# Design review: a nanobody against quinol monooxygenase YgiN

Target, quinol monooxygenase YgiN from Actinomycetes: MVTLGILIRFEAKPDKVAEVESMLRRALQQVRGDASTVAWHALRIGPSSFAVFDAFEDEAGRQAHWDTYSKPLEAAAPDLFAAPPTVDFVDILGAKLPGA

Starting nanobody, numbered sequentially rather than by an antibody scheme: DVQLVESGGGLVQAGGSLRLSCAASGFIPNILAEYWGRQAPGKGREWVSGIYVRSGTIAYASSVKGRFTISRDNAKNTLYLQMNNLKPEDTALYYCAKQLFRISDEYSPGDVDYWGQGTQVTVSS

Here is the predicted structure of the unmutated complex.
Amino acid sequence: MVTLGILIRFEAKPDKVAEVESMLRRALQQVRGDASTVAWHALRIGPSSFAVFDAFEDEAGRQAHWDTYSKPLEAAAPDLFAAPPTVDFVDILGAKLPGA
Amino acid sequence: DVQLVESGGGLVQAGGSLRLSCAASGFIPNILAEYWGRQAPGKGREWVSGIYVRSGTIAYASSVKGRFTISRDNAKNTLYLQMNNLKPEDTALYYCAKQLFRISDEYSPGDVDYWGQGTQVTVSS
Repeated sequence: MVTLGILIRFEAKPDKVAEVESMLRRALQQVRGDASTVAWHALRIGPSSFAVFDAFEDEAGRQAHWDTYSKPLEAAAPDLFAAPPTVDFVDILGAKLPGA
Repeated sequence: DVQLVESGGGLVQAGGSLRLSCAASGFIPNILAEYWGRQAPGKGREWVSGIYVRSGTIAYASSVKGRFTISRDNAKNTLYLQMNNLKPEDTALYYCAKQLFRISDEYSPGDVDYWGQGTQVTVSS
């Protein structure tokens, strides 16, 4: 059961949209092997606007995910994004996951 | 109230150096990053370099990497940007900023950035 999430929102620089999309597809491949990340969604919400929403069963899983994935994103961020991504550590009020 | 005050800007010849300072008054909880941004004439805002508080990551835009160094003095609550080998394209209003996490247990009424008014850097050719 997922109870906690991370919502990250970011605006790609106009000439970096394809590069951001490639970064997100690569991150998905790494996340597929991460059992503590219960759900992971990379979203395009506008021509250069993106979000990622992750879901976890507990704080330990959420913190492990952030520790693993935040550093590469942070290092690349000034070249990829118009401003630093926003980060929300959220409670999940309810979820319907596949197979339930 | 939290205030961010930049200083150290000025006019400098290409190839020269400047050191910017950003003094912060007051306490800000839940800081994600402390950073320098800039806005050149006729262009949008660009962030230049940042320190991510929890991870310790220091990041630079590729246009300044190797020339600019960000640092922090915790005792003085001051963020610095050492700018070496300045170029005319570095001409901009430089501002410091702090970006916060939002955490569901805490009230966060929308805007998650604090920034100062900026200090002008002009690099002559």

All structures and binding outcomes here were computed, and none was measured.

## 1. p.Phe101Ile and p.Val112Tyr

In the binder's CDR3, Phe101 had rested against target Trp66, Val87 and Phe89, while Val112 only grazed target Thr86. Mutating them to isoleucine and tyrosine gave a predicted improvement on the starting design, and both mutations were kept.

Ile101 held the same hydrophobic patch. Tyr112 lay against target Thr86 and Asp88 and hydrogen-bonded to Arg9 and Asp88. Its longer reach may have helped, but neither mutation was tested alone.

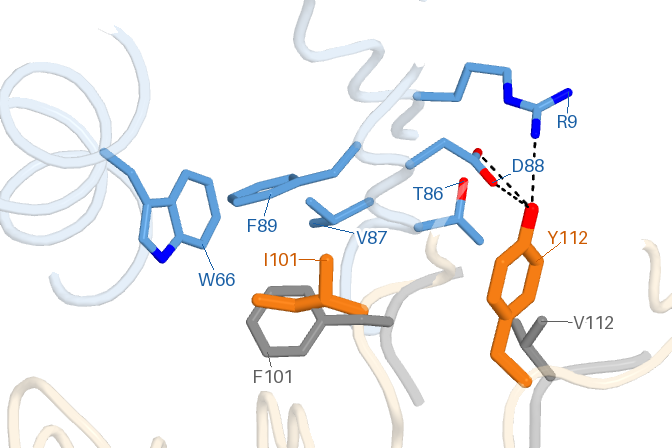
Mutations p.Phe101Ile and p.Val112Tyr, with old side chains gray, new ones orange, and target Arg9, Trp66 and Thr86 to Phe89 blue. Only one of the repeated predictions is pictured each time, with dashes for its possible hydrogen bonds; some don't hold up in repeat predictions, and the text doesn't count them.

## 2. p.Tyr52Gly and p.Tyr112Gly

Glycine replaced CDR2 Tyr52, which had leaned on target Glu74, and CDR3 Tyr112, the partner of target Arg9, Thr86 and Asp88. With these mutations, predicted affinity fell steeply, and the variant was dropped.

No reliable binding arrangement emerged. Removing both rings probably cost contact surface and loosened the loops.

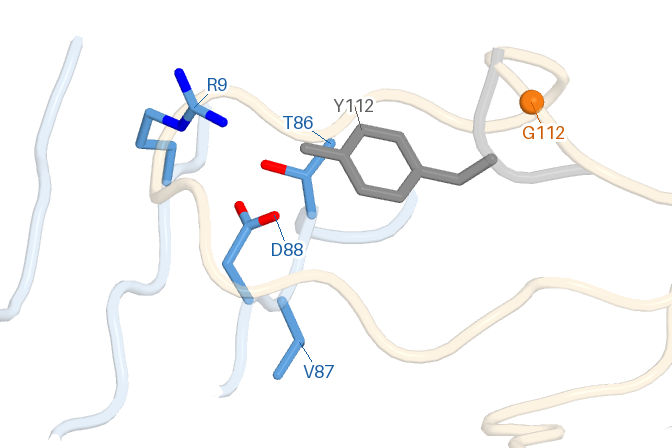
Mutation p.Tyr112Gly, overlaid on the earlier pose beside target Arg9, Thr86, Val87 and Asp88.

## 3. p.Thr57Arg and p.Ile101Phe

CDR2 Thr57 had touched target Glu74, and CDR3 Ile101 had covered target Trp66, Val87 and Phe89. The variant with arginine and phenylalanine in their places was predicted to lose affinity and was set aside.

Arg57 formed a salt bridge with target Asp79, bonded to the Ala75 backbone and touched Pro78, while Phe101 covered the usual patch. These contacts did not readily explain the loss, though leaving target Glu74 or restoring the bulkier ring may have mattered.

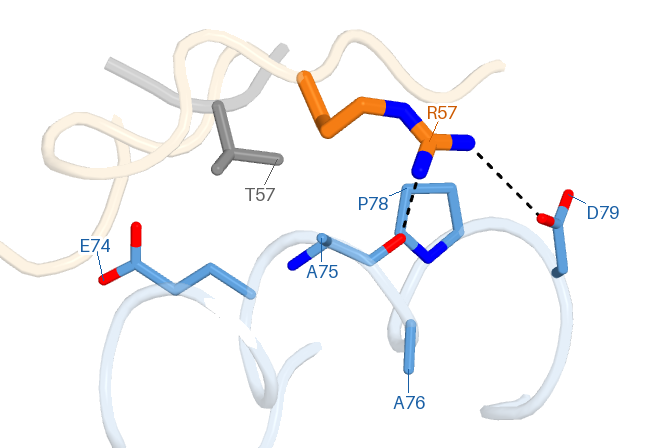
Mutation p.Thr57Arg near target Glu74, Ala75, Pro78 and Asp79.

## 4. p.Tyr52His and p.Ile103Phe

Binder Tyr52, beside target Glu74, became histidine, and CDR3 Ile103, against target Phe89, became phenylalanine. In the model, this variant engaged the target far less strongly than the best design so far and was discarded.

It could not be placed with confidence. As in variant 2, position 52 had lost its tyrosine, suggesting that a smaller, more polar ring was a poor substitute.

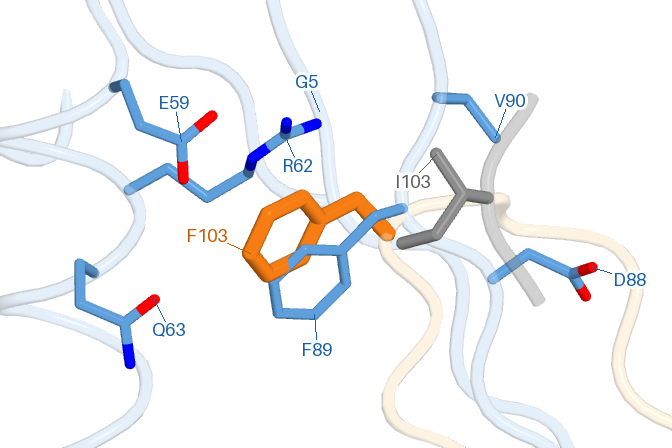
Mutation p.Ile103Phe, overlaid on the earlier pose near target Arg62, Gln63, Phe89 and Val90.

## 5. p.Tyr52Lys, p.Ile101Val, p.Ile103Thr and p.Tyr112Leu

These mutations altered binder Tyr52 at target Glu74, both CDR3 isoleucines around target Phe89, and binder Tyr112 at target Arg9 and Asp88. The prediction was a large regression, and none was retained.

Again there was no dependable structure. Losing the ring at 52 was a plausible cause, as was shrinking the hydrophobic side chains of CDR3.

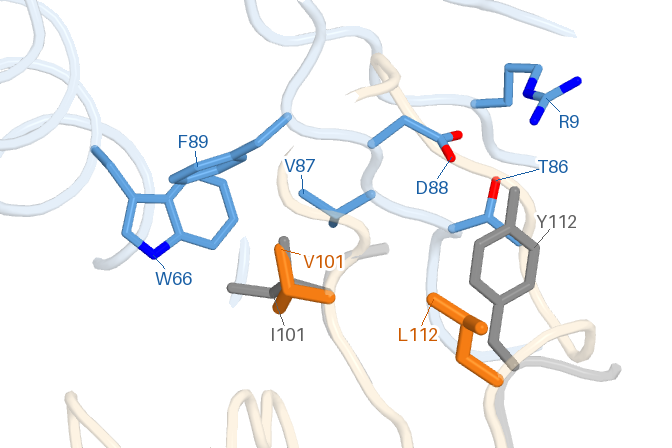
Mutations p.Tyr112Leu and p.Ile101Val, overlaid on the earlier pose beside target Arg9, Trp66 and Thr86 to Phe89.

## 6. p.Ile103Leu and p.Tyr112Gln

Binder Ile103 had met target Phe89, and binder Tyr112 had bonded to target Arg9 and Asp88. Where leucine and glutamine replaced them, predicted affinity was roughly preserved, and the best design so far stood.

Leu103 still met target Phe89, but Gln112 found no lasting partner. The tyrosine's bonds therefore looked dispensable, which pointed toward position 52 in the earlier steep losses.

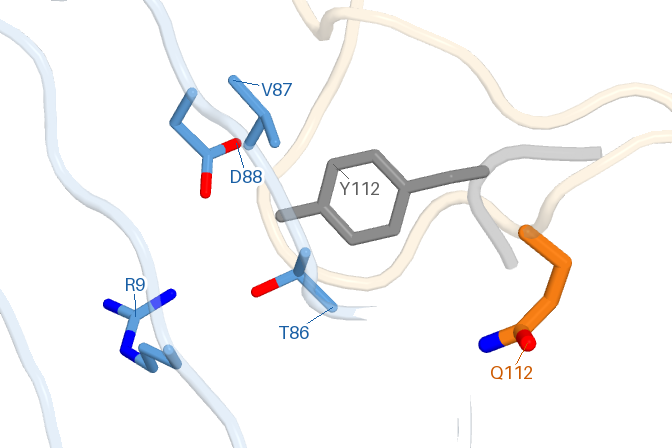
Mutation p.Tyr112Gln beside target Arg9, Thr86, Val87 and Asp88.

## 7. p.Leu32Phe

CDR1 Leu32, then touching only target Trp66, became phenylalanine. This variant was predicted to gain affinity and became the best design so far.

Phe32 reached target Trp66, Glu74, Pro85 and Val87. Binder Tyr52 also gained contact with target Ala77 and Pro84, and binder Thr57 with target Pro78. The lone mutation earned the credit, probably because the broad ring covered more of this largely nonpolar surface.

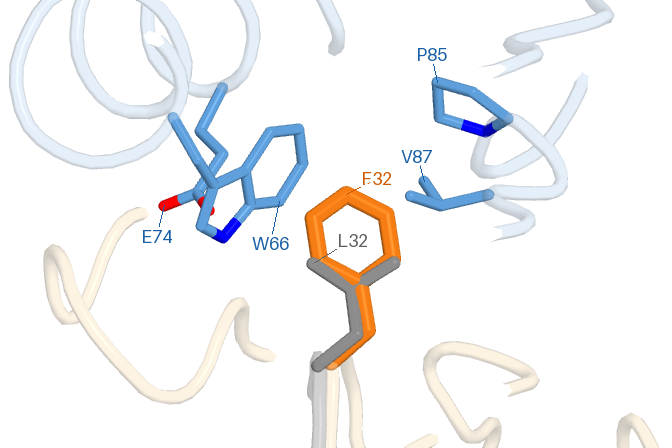
Mutation p.Leu32Phe among target Trp66, Glu74, Pro85 and Val87.

## 8. p.Thr57Val, p.Ile58Leu, p.Ile101Thr and p.Ile103Tyr

In CDR2, Thr57 had contacted target Glu74 and Pro78, with Ile58 brushing the latter. In CDR3, Ile101 had occupied the hydrophobic patch and Ile103 had skimmed target Phe89. With all four mutated, the modelled binder engaged the target much less strongly, and the variant was dropped.

Val57 met target Glu74 and Ala75, Leu58 had no stable contact, and Tyr103 met target Phe89. Thr101 retained target Phe89 but lost Trp66 and Val87, so a small polar residue on that patch was a likely liability.

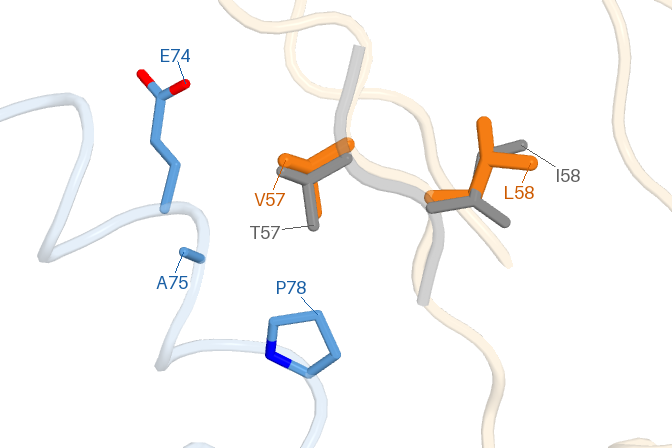
Mutations p.Thr57Val and p.Ile58Leu near target Glu74, Ala75 and Pro78.

## 9. p.Tyr52Phe and p.Ile103Tyr

Binder Tyr52 had spanned target Glu74, Ala77, Pro84 and Pro85, while binder Ile103 scarcely reached target Phe89. Substituting phenylalanine and tyrosine brought essentially no predicted change, and the pair was not adopted.

Phe52 touched only target Glu74, and Tyr103 settled against target Phe89. Binder Tyr35 and Trp47 gained contacts as Phe32 and Thr57 lost some, perhaps an even trade. The hydroxyl at 52 appeared unnecessary.

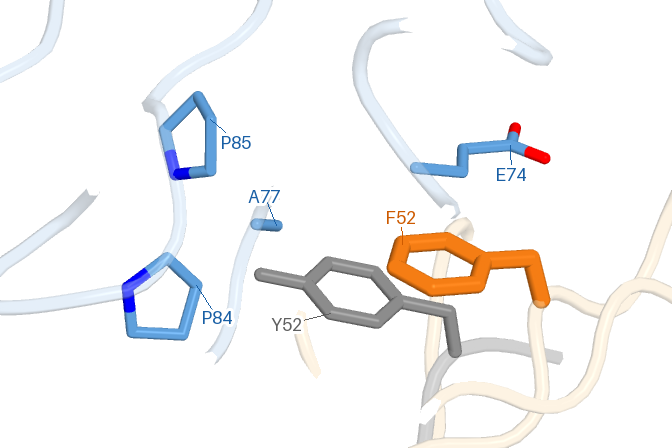
Mutation p.Tyr52Phe with target Glu74, Ala77, Pro84 and Pro85.

## 10. p.Ile28Leu, p.Phe32Leu, p.Ile101Trp and p.Tyr112Thr

CDR1 Ile28 had no regular partner, binder Phe32 and Ile101 had shared target Trp66 and Val87, and binder Tyr112 had bonded to target Arg9 and Asp88. Where all four were mutated, predicted affinity plunged, and nothing was carried forward.

The model gave no trustworthy placement. Tryptophan may have crowded the patch just as position 32 lost its ring, but the effects could not be separated.

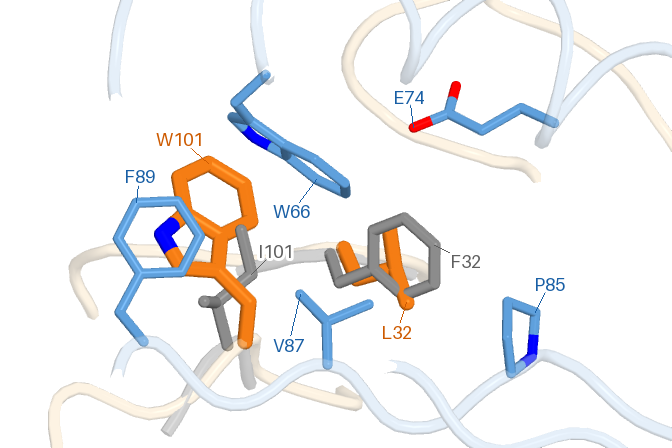
Mutations p.Phe32Leu and p.Ile101Trp with target Trp66, Glu74, Pro85, Val87 and Phe89.

## 11. p.Gln99Ile and p.Ser104Trp

CDR3 Gln99 had hydrogen-bonded to the backbone of target Pro85, while binder Ser104 paired with the target Phe89 backbone and touched Val90. The isoleucine and tryptophan variant was expected to lose affinity and was not kept.

Ile99 touched target Pro84, but its side chain could not hydrogen-bond. Trp104 preserved the backbone pairing and traded target Val90 for Asp88. Either the lost bond or the added bulk could have been responsible.

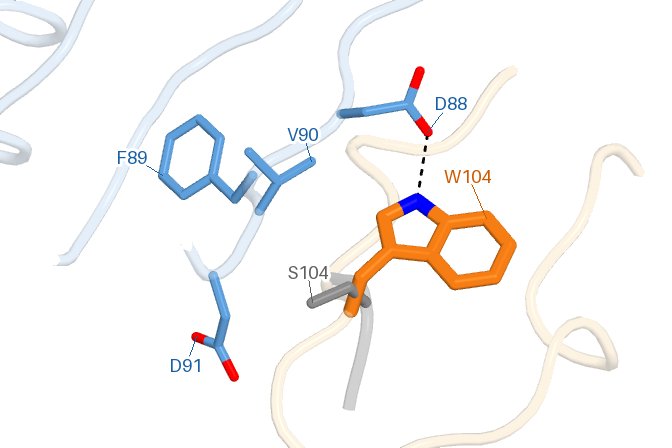
Mutation p.Ser104Trp alongside target Asp88, Phe89, Val90 and Asp91.

## 12. p.Ala33Val and p.Tyr52Phe

CDR1 Ala33, which had no consistent contact, became valine, and binder Tyr52, over target Glu74, Ala77, Pro84 and Pro85, became phenylalanine. This variant was predicted to engage the target more strongly than the best design so far and replaced it.

Val33 reached target Pro84, while Phe52 kept only target Glu74. Binder Tyr35 gained target Pro84, and framework Trp47 gained target Ala77 and Pro78. Because Phe52 had appeared in the neutral variant 9, valine's nonpolar contact with the proline was the likelier contributor.

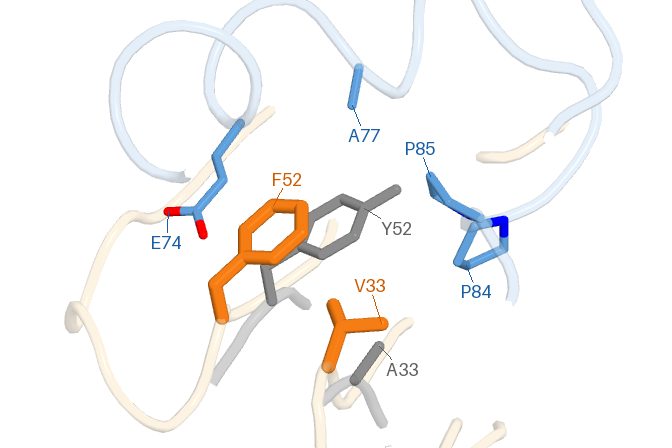
Mutations p.Tyr52Phe and p.Ala33Val near target Glu74, Ala77, Pro84 and Pro85.

## 13. p.Ser104Ala

Binder Ser104 had paired with the target Phe89 backbone, touched Val90 and hydrogen-bonded to Asp91. Alanine there produced no appreciable change in the prediction, so serine stayed.

Only the bond to target Asp91 disappeared. The position evidently relied more on its backbone than on the hydroxyl.

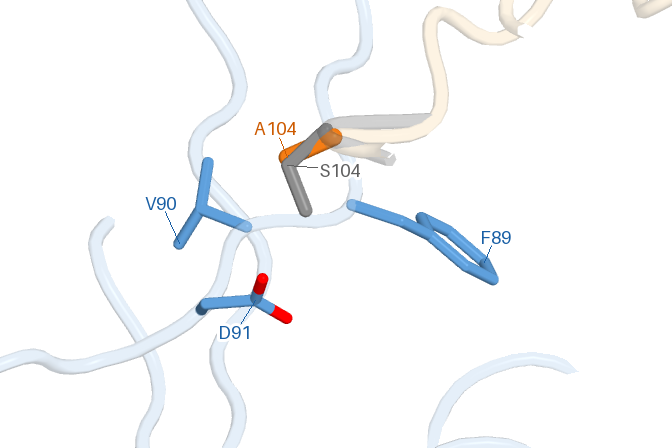
Mutation p.Ser104Ala beside target Phe89, Val90 and Asp91.

## 14. p.Arg54Ser and p.Ile103Tyr

CDR2 Arg54 had formed a hydrogen bond with target Gln63 and a salt bridge with Asp67, while binder Ile103 grazed target Phe89. Where serine and tyrosine were introduced, computed affinity held about level, and neither was adopted.

Ser54 lost both interactions, Tyr103 rested on target Phe89, and binder Asp105 approached the similarly charged target Asp91. The salt bridge may have been worth little, as is common on protein surfaces, or the tyrosine may have compensated.

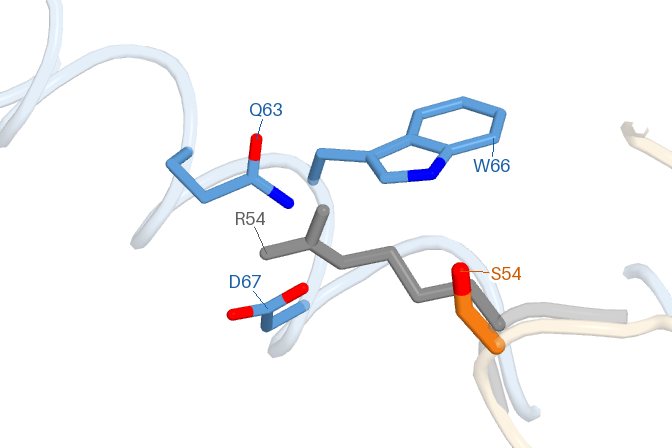
Mutation p.Arg54Ser near target Gln63, Trp66 and Asp67.

## 15. p.Phe32Leu, p.Leu100Val, p.Ile103Tyr and p.Ser104Ala

Binder Phe32 had touched target Trp66 and Val87. In CDR3, Leu100 and Ile103 had brushed target Val87 and Phe89 respectively, and Ser104 had lain along target Phe89 to Asp91. The combined variant was predicted to gain affinity, and all four mutations were carried forward.

Leu32 kept only target Trp66, Val100 remained marginal, and Ala104 held its backbone pairing. Tyr103 lay against target Phe89, and binder Thr57 gained target Ala75. The contacts did not clearly explain the gain, since Tyr103 and Ala104 had each appeared in neutral variants.

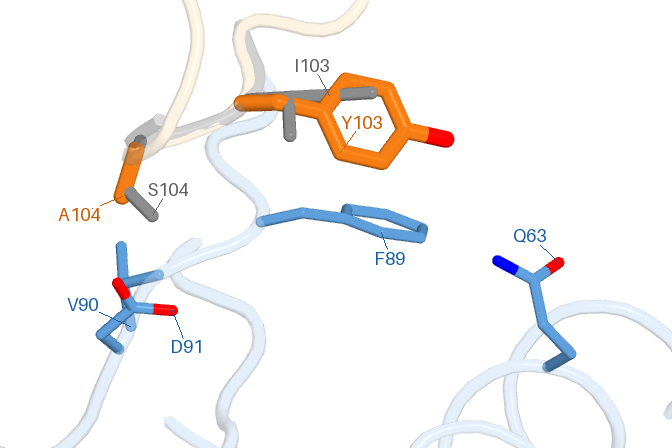
Mutations p.Ser104Ala and p.Ile103Tyr with target Gln63, Phe89, Val90 and Asp91.

## 16. p.Val33Ala and p.Ile101Phe

Binder Val33, on target Pro84, and binder Ile101, on target Trp66, Val87 and Phe89, reverted to their starting identities. The modelled variant engaged the target far less strongly and was discarded.

Ala33 no longer reached target Pro84, and Phe101 lost target Trp66. Both changes plausibly weakened hydrophobic packing, consistent with variants 1, 3 and 12.

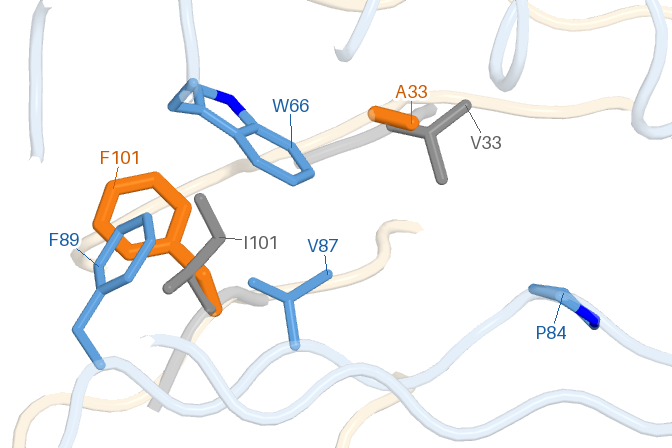
Mutations p.Ile101Phe and p.Val33Ala among target Trp66, Pro84, Val87 and Phe89.

## 17. p.Val33Phe and p.Arg102Tyr

Binder Val33 had touched target Pro84, while CDR3 Arg102 paired with the backbone of target Val87 and Phe89 and formed a salt bridge with Asp88. Making both aromatic gave a large predicted regression, and neither mutation was kept.

Phe33 still met target Pro84, and Tyr102 retained the backbone bonds without the salt bridge. Binder Thr57 lost target Glu74 and Ala75, and binder Asp105 neared target Asp91. An oversized residue at 33 may have displaced CDR2, or removing a positive charge beside this acidic strand may have hurt.

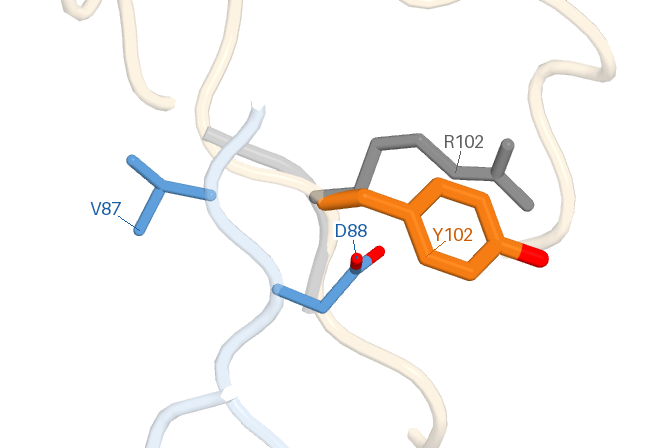
Mutation p.Arg102Tyr beside target Val87 and Asp88.

## 18. p.Arg54Ser and p.Tyr112Phe

Binder Arg54 had engaged target Gln63 and Asp67, and binder Tyr112 had hydrogen-bonded to target Arg9 and Asp88. With serine and phenylalanine in place, predicted affinity was largely preserved, leaving the best design so far unchanged.

Ser54 made no lasting contact, and Phe112 lay along target Thr86, Val87 and Asp88 without hydrogen bonds. As variants 6 and 14 had suggested, these polar interactions seemed optional.

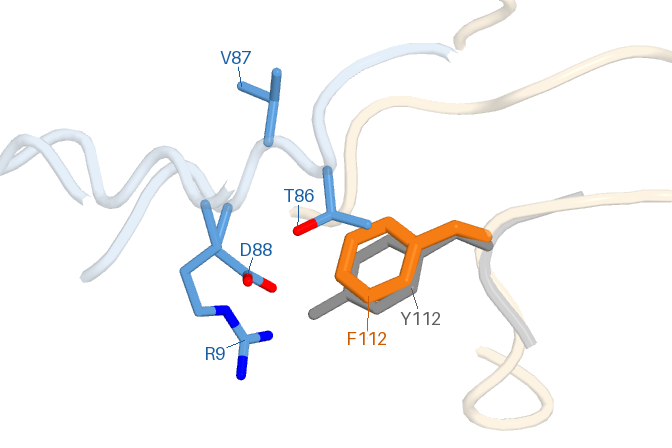
Mutation p.Tyr112Phe with target Arg9, Thr86, Val87 and Asp88.

## 19. p.Leu32Phe, p.Asp111Pro and p.Asp113Thr

Binder Leu32 had touched target Trp66, whereas CDR3 Asp111 and Asp113 had no persistent target partners. The variant mutating all three was predicted to gain affinity and was kept.

Phe32 spread across target Trp66, Pro84, Pro85 and Val87, while Pro111 and Thr113 still lacked partners. Binder Trp47 gained a backbone bond with target Ala82, and binder Tyr103 bonded to target Gln63, although binder Arg102 lost its salt bridge. The ring probably helped, as in variant 7, but a stiffer, less acidic CDR3 may also have contributed.

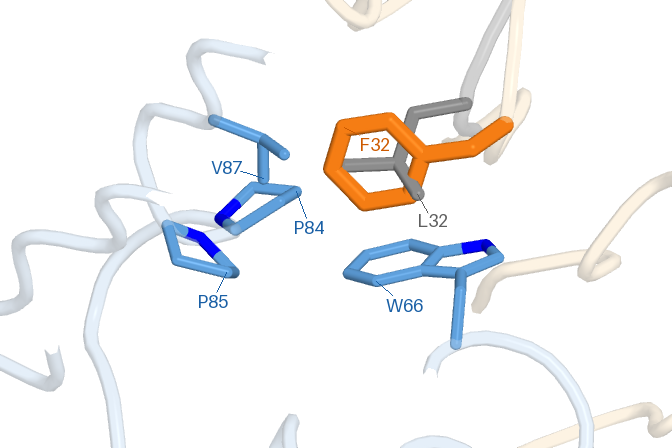
Mutation p.Leu32Phe among target Trp66, Pro84, Pro85 and Val87.

## The final design

Variant 19 was the best overall, with a confidently modelled interface and far better predicted binding than the start. It carried p.Leu32Phe, p.Ala33Val, p.Tyr52Phe, p.Leu100Val, p.Phe101Ile, p.Ile103Tyr, p.Ser104Ala, p.Asp111Pro, p.Val112Tyr and p.Asp113Thr.

Final sequence: DVQLVESGGGLVQAGGSLRLSCAASGFIPNIFVEYWGRQAPGKGREWVSGIFVRSGTIAYASSVKGRFTISRDNAKNTLYLQMNNLKPEDTALYYCAKQVIRYADEYSPGPYTYWGQGTQVTVSS

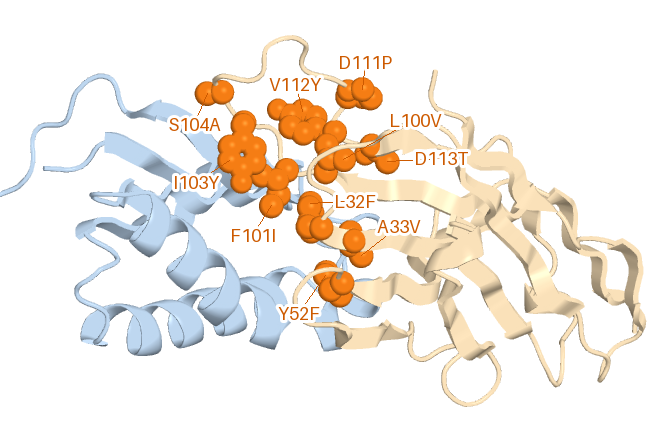
The final complex, with the target pale blue, the binder pale orange and side chains that differ from the start as orange spheres.

## What the predictions favored

The predictions favored hydrophobic coverage of target Trp66, Pro84, Val87 and Phe89, with isoleucine at binder position 101, valine at 33 and phenylalanine at 32, where leucine was also workable. Alongside these, the backbone of binder residues 102 and 104 paired with the target strand at Val87 and Phe89. Serine or alanine suited binder position 104, tyrosine fitted at 103, and glutamine at 99 bonded to the target backbone.

At target Glu74, the preferred designs had phenylalanine or tyrosine at binder position 52 and threonine at 57. Framework Trp47 covered target Ala77, Pro78, Ala83 and Pro84 but was never varied. The polar contacts of binder Arg54 and Tyr112 appeared replaceable.

The predictions disfavored variants carrying glycine, histidine or lysine at binder position 52, arginine or valine at 57, aromatic or smaller replacements for Ile101, and alanine or phenylalanine at 33. Variants with Ile99, Tyr102 or Trp104 also fared worse. Each of these mutations came with others, so they are best treated as risks to avoid rather than established causes.